# Fitting an antibody to a helical surface of a TfoX/Sxy protein

A helical surface that mixes hydrocarbon side chains with acidic ones sets a binder a chemical problem: it must cover the nonpolar patches without stripping water from charged groups that it cannot partner. Here that surface belongs to a TfoX/Sxy family protein from Roseibium, possibly a single domain of it, and the binder is an antibody Fv.

Target sequence: MTDMDKQLLAERVRAVLPDENVTHRPMFGSIGFMLNGNLLCGAGKKGLMIRIDPAREADILKSPHVTQVRMSERRMRGFLRVGPDGLTTDEDLEHWIGVAMDYVGEMPAKEKK

Starting antibody: VH: QVQLVQSGAEVKKPGASVKVSCKASGYTFTSSDISWVRQAPGQGLEWMGVIRSSGSTNYAQKLQGRVTMTTDTSTSTAYMELRSLRSDDTAVYYCARLYLHWMRVWGQGTTVTVSS VL: DIQMTQSPSSLSASVGDRVTITCRASEDISNRLSWYQQKPGKAPKLLIYAASEVATGVPSRFSGSGSGTDFTLTISSLQPEDFATYYCQQYKDDTTFGQGTKLEIK

Folding the sequences together gives this model.
Amino acid sequence: MTDMDKQLLAERVRAVLPDENVTHRPMFGSIGFMLNGNLLCGAGKKGLMIRIDPAREADILKSPHVTQVRMSERRMRGFLRVGPDGLTTDEDLEHWIGVAMDYVGEMPAKEKK
Amino acid sequence: QVQLVQSGAEVKKPGASVKVSCKASGYTFTSSDISWVRQAPGQGLEWMGVIRSSGSTNYAQKLQGRVTMTTDTSTSTAYMELRSLRSDDTAVYYCARLYLHWMRVWGQGTTVTVSS
Amino acid sequence: DIQMTQSPSSLSASVGDRVTITCRASEDISNRLSWYQQKPGKAPKLLIYAASEVATGVPSRFSGSGSGTDFTLTISSLQPEDFATYYCQQYKDDTTFGQGTKLEIK
């Protein structure tokens, strides 16, 4: 339908996520959320970008409102976008963040020097 | 890789208290929501409560007043203390780290035996 | 308290069988339901969350379905390592577990 307000979406994402080790930062065109230094998801005008297990990409794409993410001409493996119609309730949002956390939460933390 | 390593087995007498520790390792620790679950011999899983990253707690109604859950972020450790022990508190006690609401990572369990 | 009732309490099956285990909630819990596998002497292991989402690292023969009050765990082709006890867990309000279903070798 229409573009989302990415600031409102980002506020909804913050409300779902744990307070610690989840940081956010501007990304080109969106607000990215990092879990232990690994990109978890991103709030943008086109919906929520989520990082998932690349091996599950085809299966998750069967879900309604889920599309592939492209950076310019390139398909970004392990990243999908959930469109606005798939994020209408807080329950929907929790679901998709949970899918991302299931993968990203198992990744080694990235530390800065 | 995330691991939860629990303190060793304990033998207690009725009326005593037990405090079980649960140390997170495998990456930089955060105060995550930690749930505690116990299992009496030959029985199913029983939820005891949760301590959230904020420090707030929610305990199973059955245990209200007897249980305290805390964390120490400096040591990446969660604690569960059960007071006024009875013989039917004999169980394996597990901690589990929540990913949002489900128990994604479990500790190895701590056997607590309550006997006179 | 939301009560979770599993069926059956136990069952016997052979390697290769398709197995279904059900879980019923005493009230509508939407999709706030997870499934765990537990082998003797071991901690439980997450299989399914949000009623139907297969956790990372869980074999594809495991699937979950349902919404509201009635939920099903399915193992499409039973393997020797699947003989264990299975628990459902609701997380809508003050987590409760089902009583468990023991899956044994026939």

HC and LC mark residues of the antibody's heavy and light chains, numbered sequentially along each chain. Every structure and outcome here is computed, and none has been checked by experiment. Each round alters the working design, the best so far, and is compared with it.

## Round 1: HC N58K, HC H101R and LC A55P

Together, HC N58K, HC H101R and LC A55P leave the predicted interface quality about level. HC position 58 makes no lasting contact with either side chain. HC position 101 only grazes target E94 before and after, as LC position 55 does target D102. Small contacts appear elsewhere, but the starting antibody remains the working design.

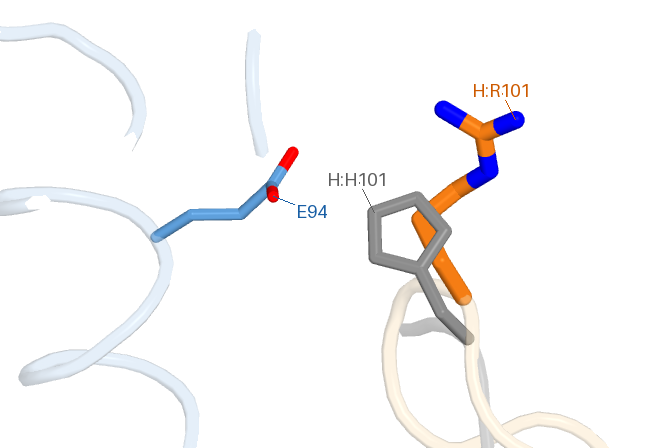
HC H101R beside target E94, with the old side chain in gray, the new one in orange and the target residue in blue. The close-ups each come from a single predicted structure, whose polar contacts are dashed; a bond that most other predictions lack is treated as absent in the text.

## Round 2: LC Y49F

With the framework change LC Y49F, the modelled interface improves. Tyrosine rests against target V99 and D102, and phenylalanine also reaches target G98. Glycine leaves the helix backbone exposed, and a ring without a hydroxyl may settle there more easily. LC S30 and N31 also gain contact with target E91, and LC A50 with target H95. The change is kept.

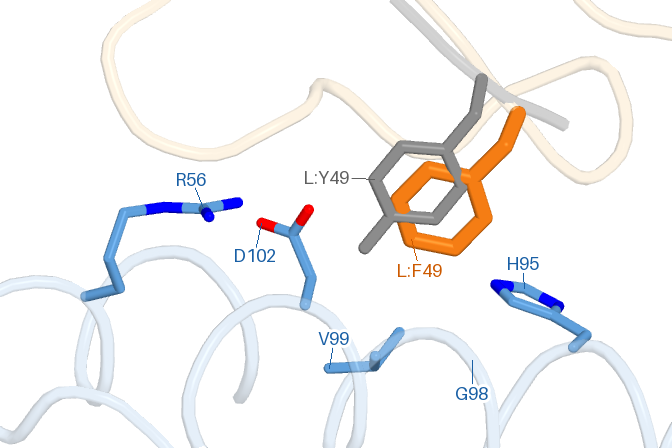
LC Y49F with target R56, H95, G98, V99 and D102.

## Round 3: HC S53G, LC A50V and LC E53D

The combination of HC S53G, LC A50V and LC E53D underperforms in silico and is dropped. LC D53 retains glutamate's hydrogen bond to target H95, but loses the salt bridge to target R56 and the packing against H95 and V99, plausibly because it is shorter. LC V50 meets target H95 as alanine does, while HC G53 largely lets go of target E20. No change is isolated as the cause.

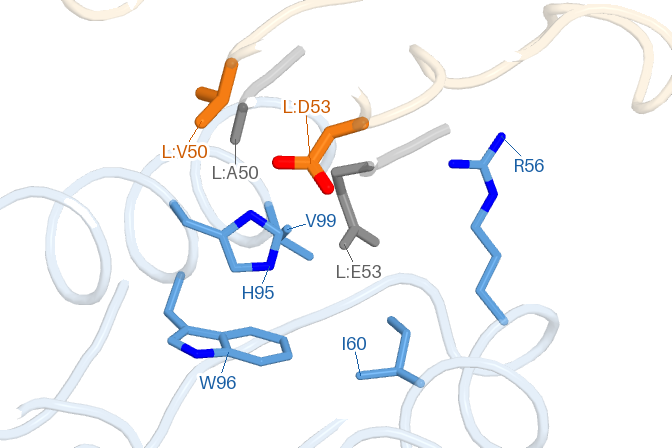
LC E53D and LC A50V near target R56, H95 and V99.

## Round 4: HC Y99N, LC F49N and LC A55F

Introducing HC Y99N, LC F49N and LC A55F brings a large predicted loss. The variant cannot be placed reliably on the target, so its contacts are unknown. It removes the HC Y99 ring from target M101, D102, G105 and E106, and the LC F49 ring from target G98, V99 and D102, while adding bulk at LC position 55. Lost aromatic packing is one possible reason, and the set is discarded.

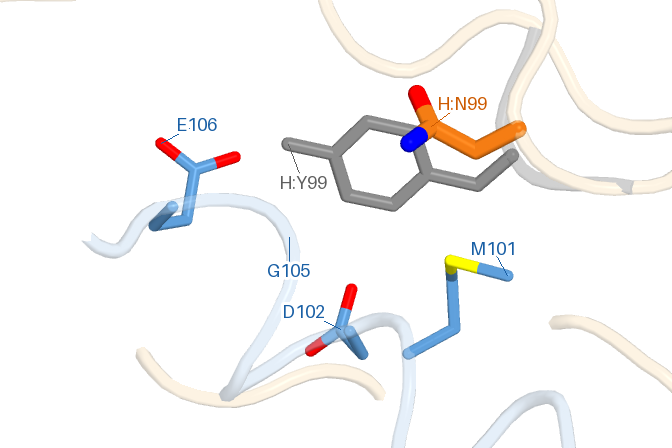
HC Y99N, laid onto the earlier design's pose, with target M101, D102, G105 and E106.

## Round 5: HC S53F, HC L100F and LC R32E

A variant carrying HC S53F, HC L100F and LC R32E scores far below the working design, which stands. No trustworthy binding geometry emerges. LC R32 forms salt bridges with target E91 and E94, which would probably repel a glutamate. Phenylalanine might also crowd target V16, I97 and M101, where HC L100 sits, or target E20 beside HC S53.

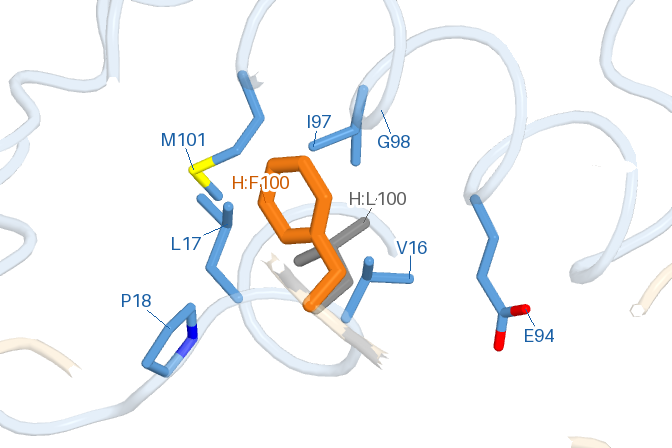
HC L100F, superimposed on the earlier design's pose, among target V16, I97 and M101.

## Round 6: LC E53M

On its own, LC E53M is predicted to destabilize the complex. Methionine preserves the packing against target H95 and V99, but gives up the salt bridge to target R56 and the hydrogen bond to H95. LC S30 and N31 also lose their contacts with target E91. Read alongside the aspartate variant, this suggests that the position needs both reach and polarity, so glutamate stays.

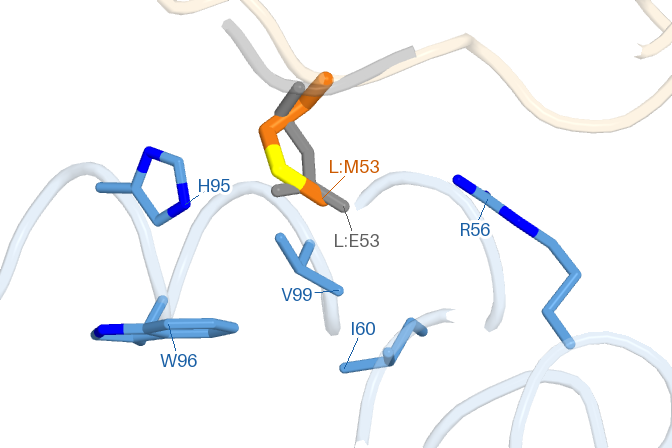
LC E53M facing target R56, H95 and V99.

## Round 7: HC L100Q, HC W102L and LC S30D

Under HC L100Q, HC W102L and LC S30D, the modelled interface deteriorates sharply, and none is kept. With the complex too uncertain to read, only the old contacts offer clues. Glutamine brings an amide to nonpolar target V16, I97 and M101, leucine replaces the broad ring covering target G98, and aspartate puts a negative charge beside target E91. Any of these could contribute.

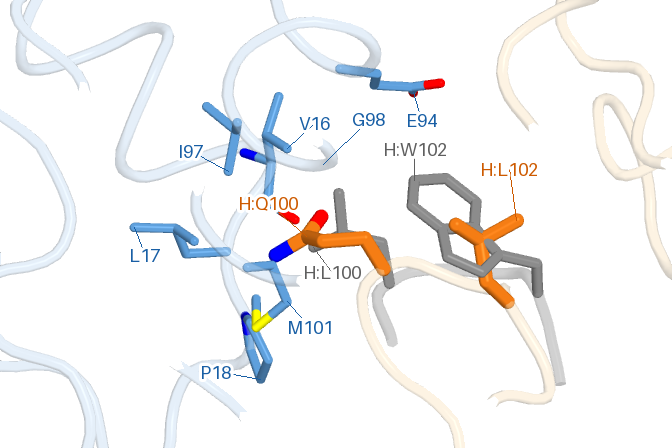
HC L100Q and HC W102L, laid onto the earlier design's pose, near target V16, I97, G98 and M101.

## Round 8: HC L100T, LC R32Y and LC E53I

Combining HC L100T, LC R32Y and LC E53I is predicted to destabilize the complex severely. Again the new contacts cannot be assigned with confidence. Threonine offers less hydrocarbon to target V16, I97 and M101, and the LC changes remove the charges that pair with target E91, E94 and R56. These likely costs cannot be separated, and the working design is unchanged.

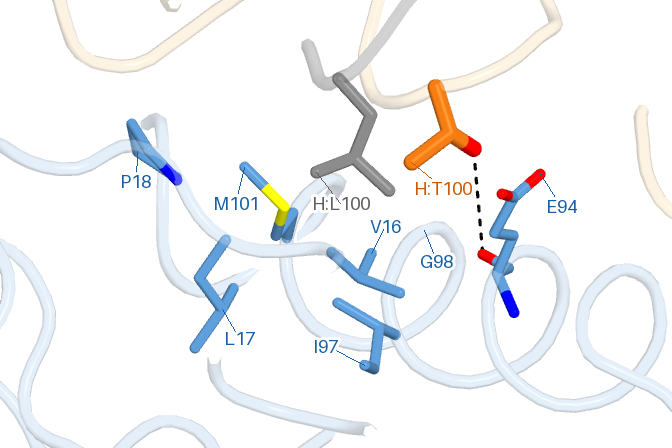
HC L100T with target V16, E94, I97 and M101.

## Round 9: HC T28N

HC T28N makes no appreciable difference in silico. In this first HC loop, threonine brushes target N36 and A109, and asparagine brushes only N36. Exchanging small polar residues at the rim appears to matter little, and the change is not adopted in this round.

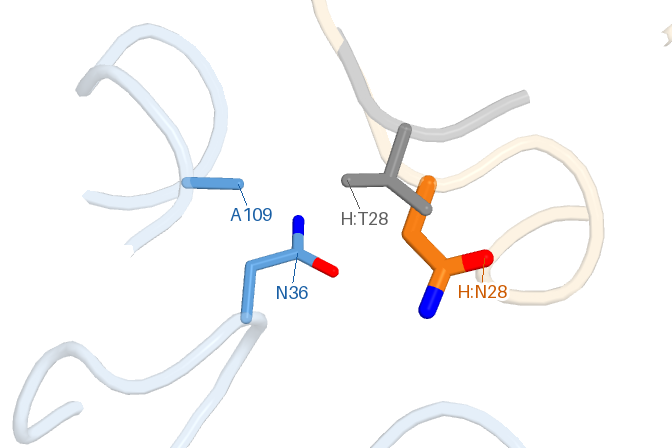
HC T28N near target N36 and A109.

## Round 10: HC T28N, HC Y99N and HC L100I

Making HC T28N together with HC Y99N and HC L100I yields a predicted gain, and all three enter the working design. HC I100 fits against target V16, I97 and M101 as leucine does, and HC N28 remains peripheral. HC N99 keeps contact with target M101 but gives up the rest of tyrosine's interactions, including hydrogen bonds to target E106 and the G105 backbone.

Meanwhile, HC R97 gains a salt bridge to target E106, which may compensate, although the contacts do not settle which change helps. Evidently HC Y99N, also present in round 4, is tolerated in this setting.

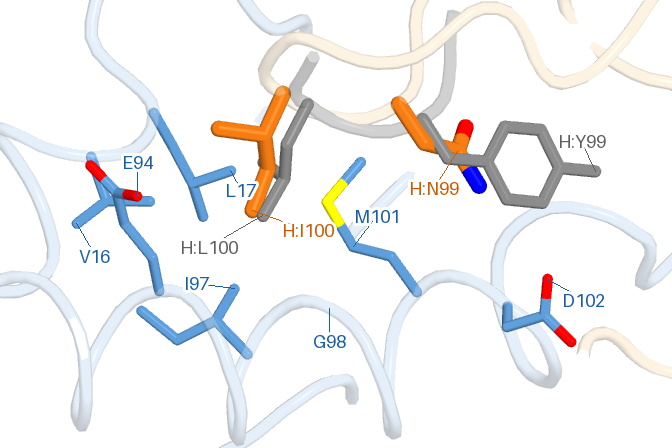
HC L100I and HC Y99N with target V16, I97, G98, M101 and D102.

## Round 11: LC R32K

The LC R32K variant scores below the working design. Lysine still lies against target E91, but arginine's salt bridges to target E91 and E94 disappear, and new hydrogen bonds from the HC do not make up the difference. Positive charge alone seems insufficient, perhaps because arginine's longer, forked side chain reaches the acids more readily. Arginine is retained.

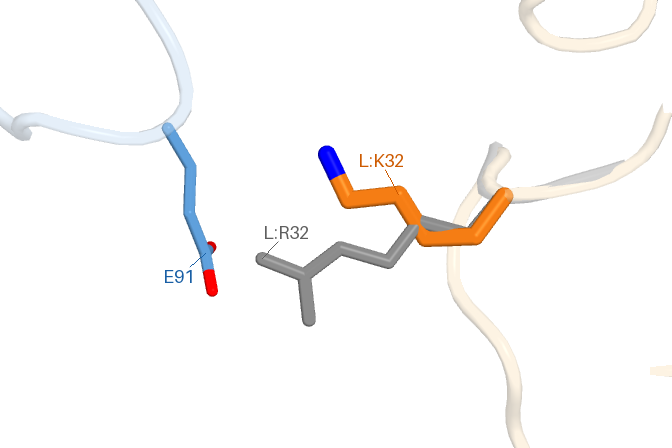
LC R32K beside target E91, with the old binder laid onto the new pose.

## Round 12: HC N99Y, LC F49Y and LC S52D

Pairing the reversions HC N99Y and LC F49Y with LC S52D produces a large predicted loss, so the set is rejected. HC Y99 recovers its former contacts, but the salt bridge from HC R97 to target E106 goes. LC Y49 loses target G98, consistent with round 2, and LC D52 only skims target H95. The blame cannot be apportioned, but restored hydrogen bonds clearly do not guarantee a better prediction.

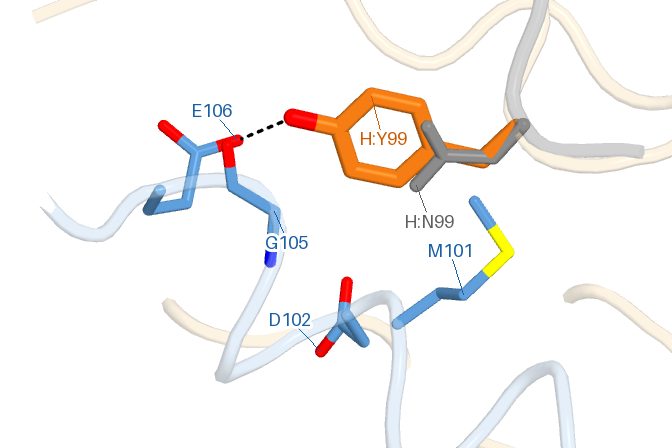
HC N99Y alongside target M101, D102, G105 and E106.

## Round 13: HC T30Y

With HC T30Y alone, the design scores about level. Threonine has no persistent target contact, whereas tyrosine reaches target M101 and G105. Hydrogen bonds also form from HC N99 to the target G98 backbone and from HC H101 to target E94, while LC S30 leaves target E91. The contacts do not explain the lack of gain, and the working design stands.

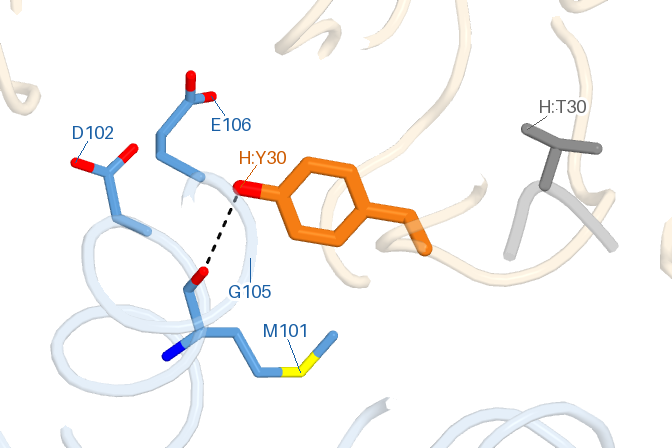
HC T30Y near target M101 and G105, with the old binder laid onto the new pose.

## Round 14: HC F29Y, HC T30Y and LC T56Y

Jointly, HC F29Y, HC T30Y and LC T56Y are predicted to stabilize the complex, and all are carried forward. LC Y56 keeps the backbone hydrogen bond to target D102 and trades threonine's side-chain bond for broad packing against target D53, D102, Y103 and E106. HC Y30 lies against target N21 and M101, while HC Y29 only grazes target N36.

HC N99 and H101 gain the hydrogen bonds seen in round 13, and the HC R97 salt bridge is lost. The wider footprint of LC Y56 is a plausible contributor, though this round does not isolate it.

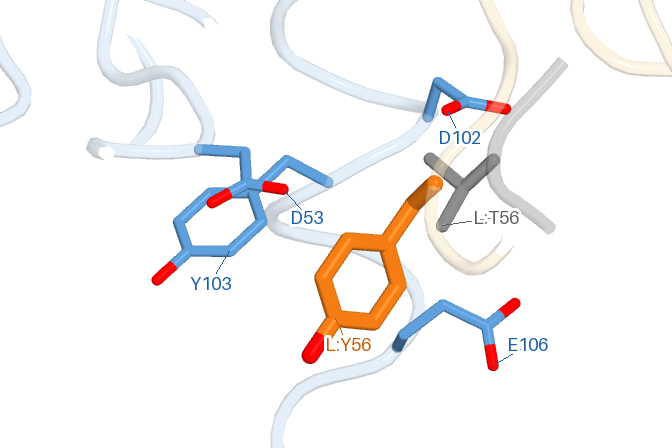
LC T56Y among target D53, D102, Y103 and E106.

## Round 15: LC Y56N

After LC Y56N, the modelled interface deteriorates. The backbone hydrogen bond to target D102 survives, but the ring's packing vanishes, along with contacts from LC N31 to target H95 and LC V54 to target R56. A regained salt bridge between LC R32 and target E94 does not offset this. The single change supports a role for the tyrosine side chain, which stays.

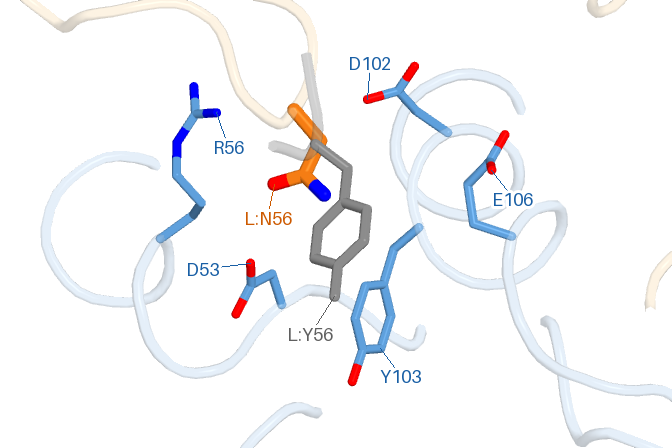
LC Y56N with target D53, R56, D102, Y103 and E106.

## Round 16: LC F49L

LC F49L underperforms by a wide margin in silico and is discarded. Leucine holds on to target D102 but no longer covers target G98 and V99, and HC N99 loses its hydrogen bond to the target G98 backbone. A branched side chain, although hydrophobic, apparently cannot reproduce the fit of a flat ring.

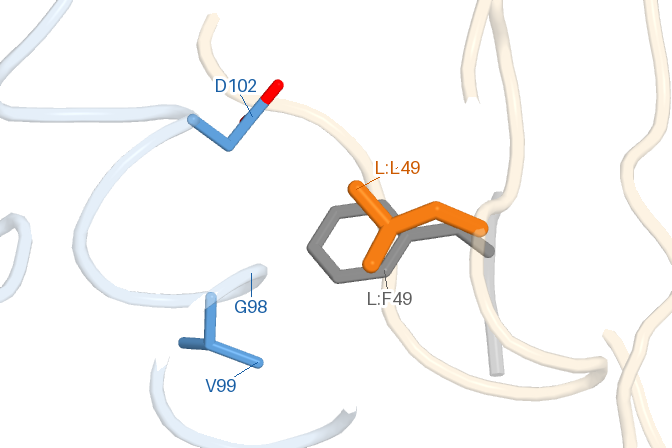
LC F49L opposite target G98, V99 and D102.

## Round 17: LC F49M

The change LC F49M gives a predicted loss, though a smaller one than leucine. Methionine likewise contacts target D102 while leaving target G98 and V99. Its flexibility, or the salt bridge that LC E53 regains with target R56, may soften the cost. Phenylalanine remains in place.

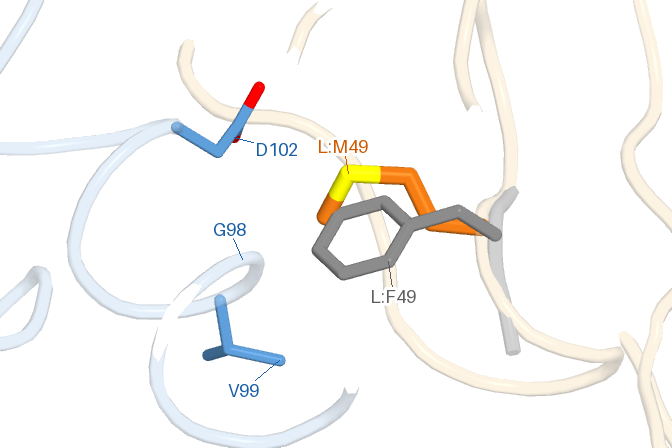
LC F49M beside target G98, V99 and D102.

## What this target wants from a binder

The best design is the one from round 14, which scores far above the start and has a confidently predicted interface. It carries HC T28N, F29Y, T30Y, Y99N and L100I, with LC Y49F and T56Y.

Final antibody: VH: QVQLVQSGAEVKKPGASVKVSCKASGYNYYSSDISWVRQAPGQGLEWMGVIRSSGSTNYAQKLQGRVTMTTDTSTSTAYMELRSLRSDDTAVYYCARLNIHWMRVWGQGTTVTVSS VL: DIQMTQSPSSLSASVGDRVTITCRASEDISNRLSWYQQKPGKAPKLLIFAASEVAYGVPSRFSGSGSGTDFTLTISSLQPEDFATYYCQQYKDDTTFGQGTKLEIK

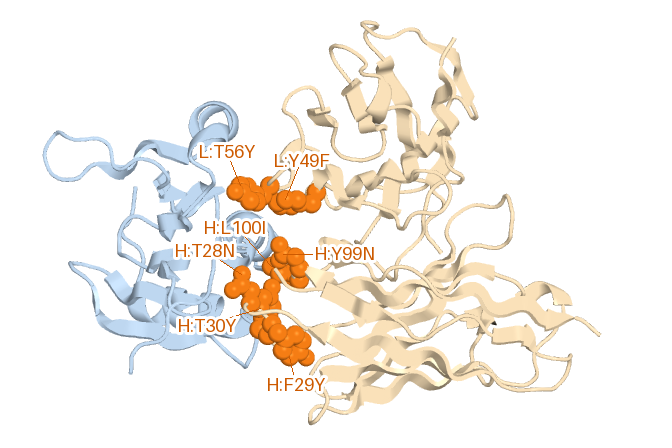
The whole final complex, with the target in pale blue, the binder in pale orange and side chains that differ from the start as orange spheres.

The predictions favor aromatic cover along the target helix that runs through G98 and D102. Phenylalanine at LC position 49 outperforms tyrosine, methionine and leucine, and tyrosine at LC position 56 outperforms asparagine. HC W102 also covers target G98, while HC I100 ends up against target V16, E94 and I97. Tryptophan at the former position and leucine or isoleucine at the latter appear suitable, although their replacements are tested only in combinations.

Around this core, the models favor glutamate at LC position 53 beside target H95 and arginine at LC position 32 beside target E91, even though their early salt bridges are absent from the final model. HC R104 pairs with target D102, and HC N99 and H101 hydrogen bond to the target G98 backbone and E94, respectively.

The predictions argue against removing the rings at LC positions 49 and 56, neutralizing LC E53, or treating lysine as equivalent to LC R32. More tentatively, they discourage acids facing target E91 and E94, and polar or bulky aromatic side chains at HC position 100.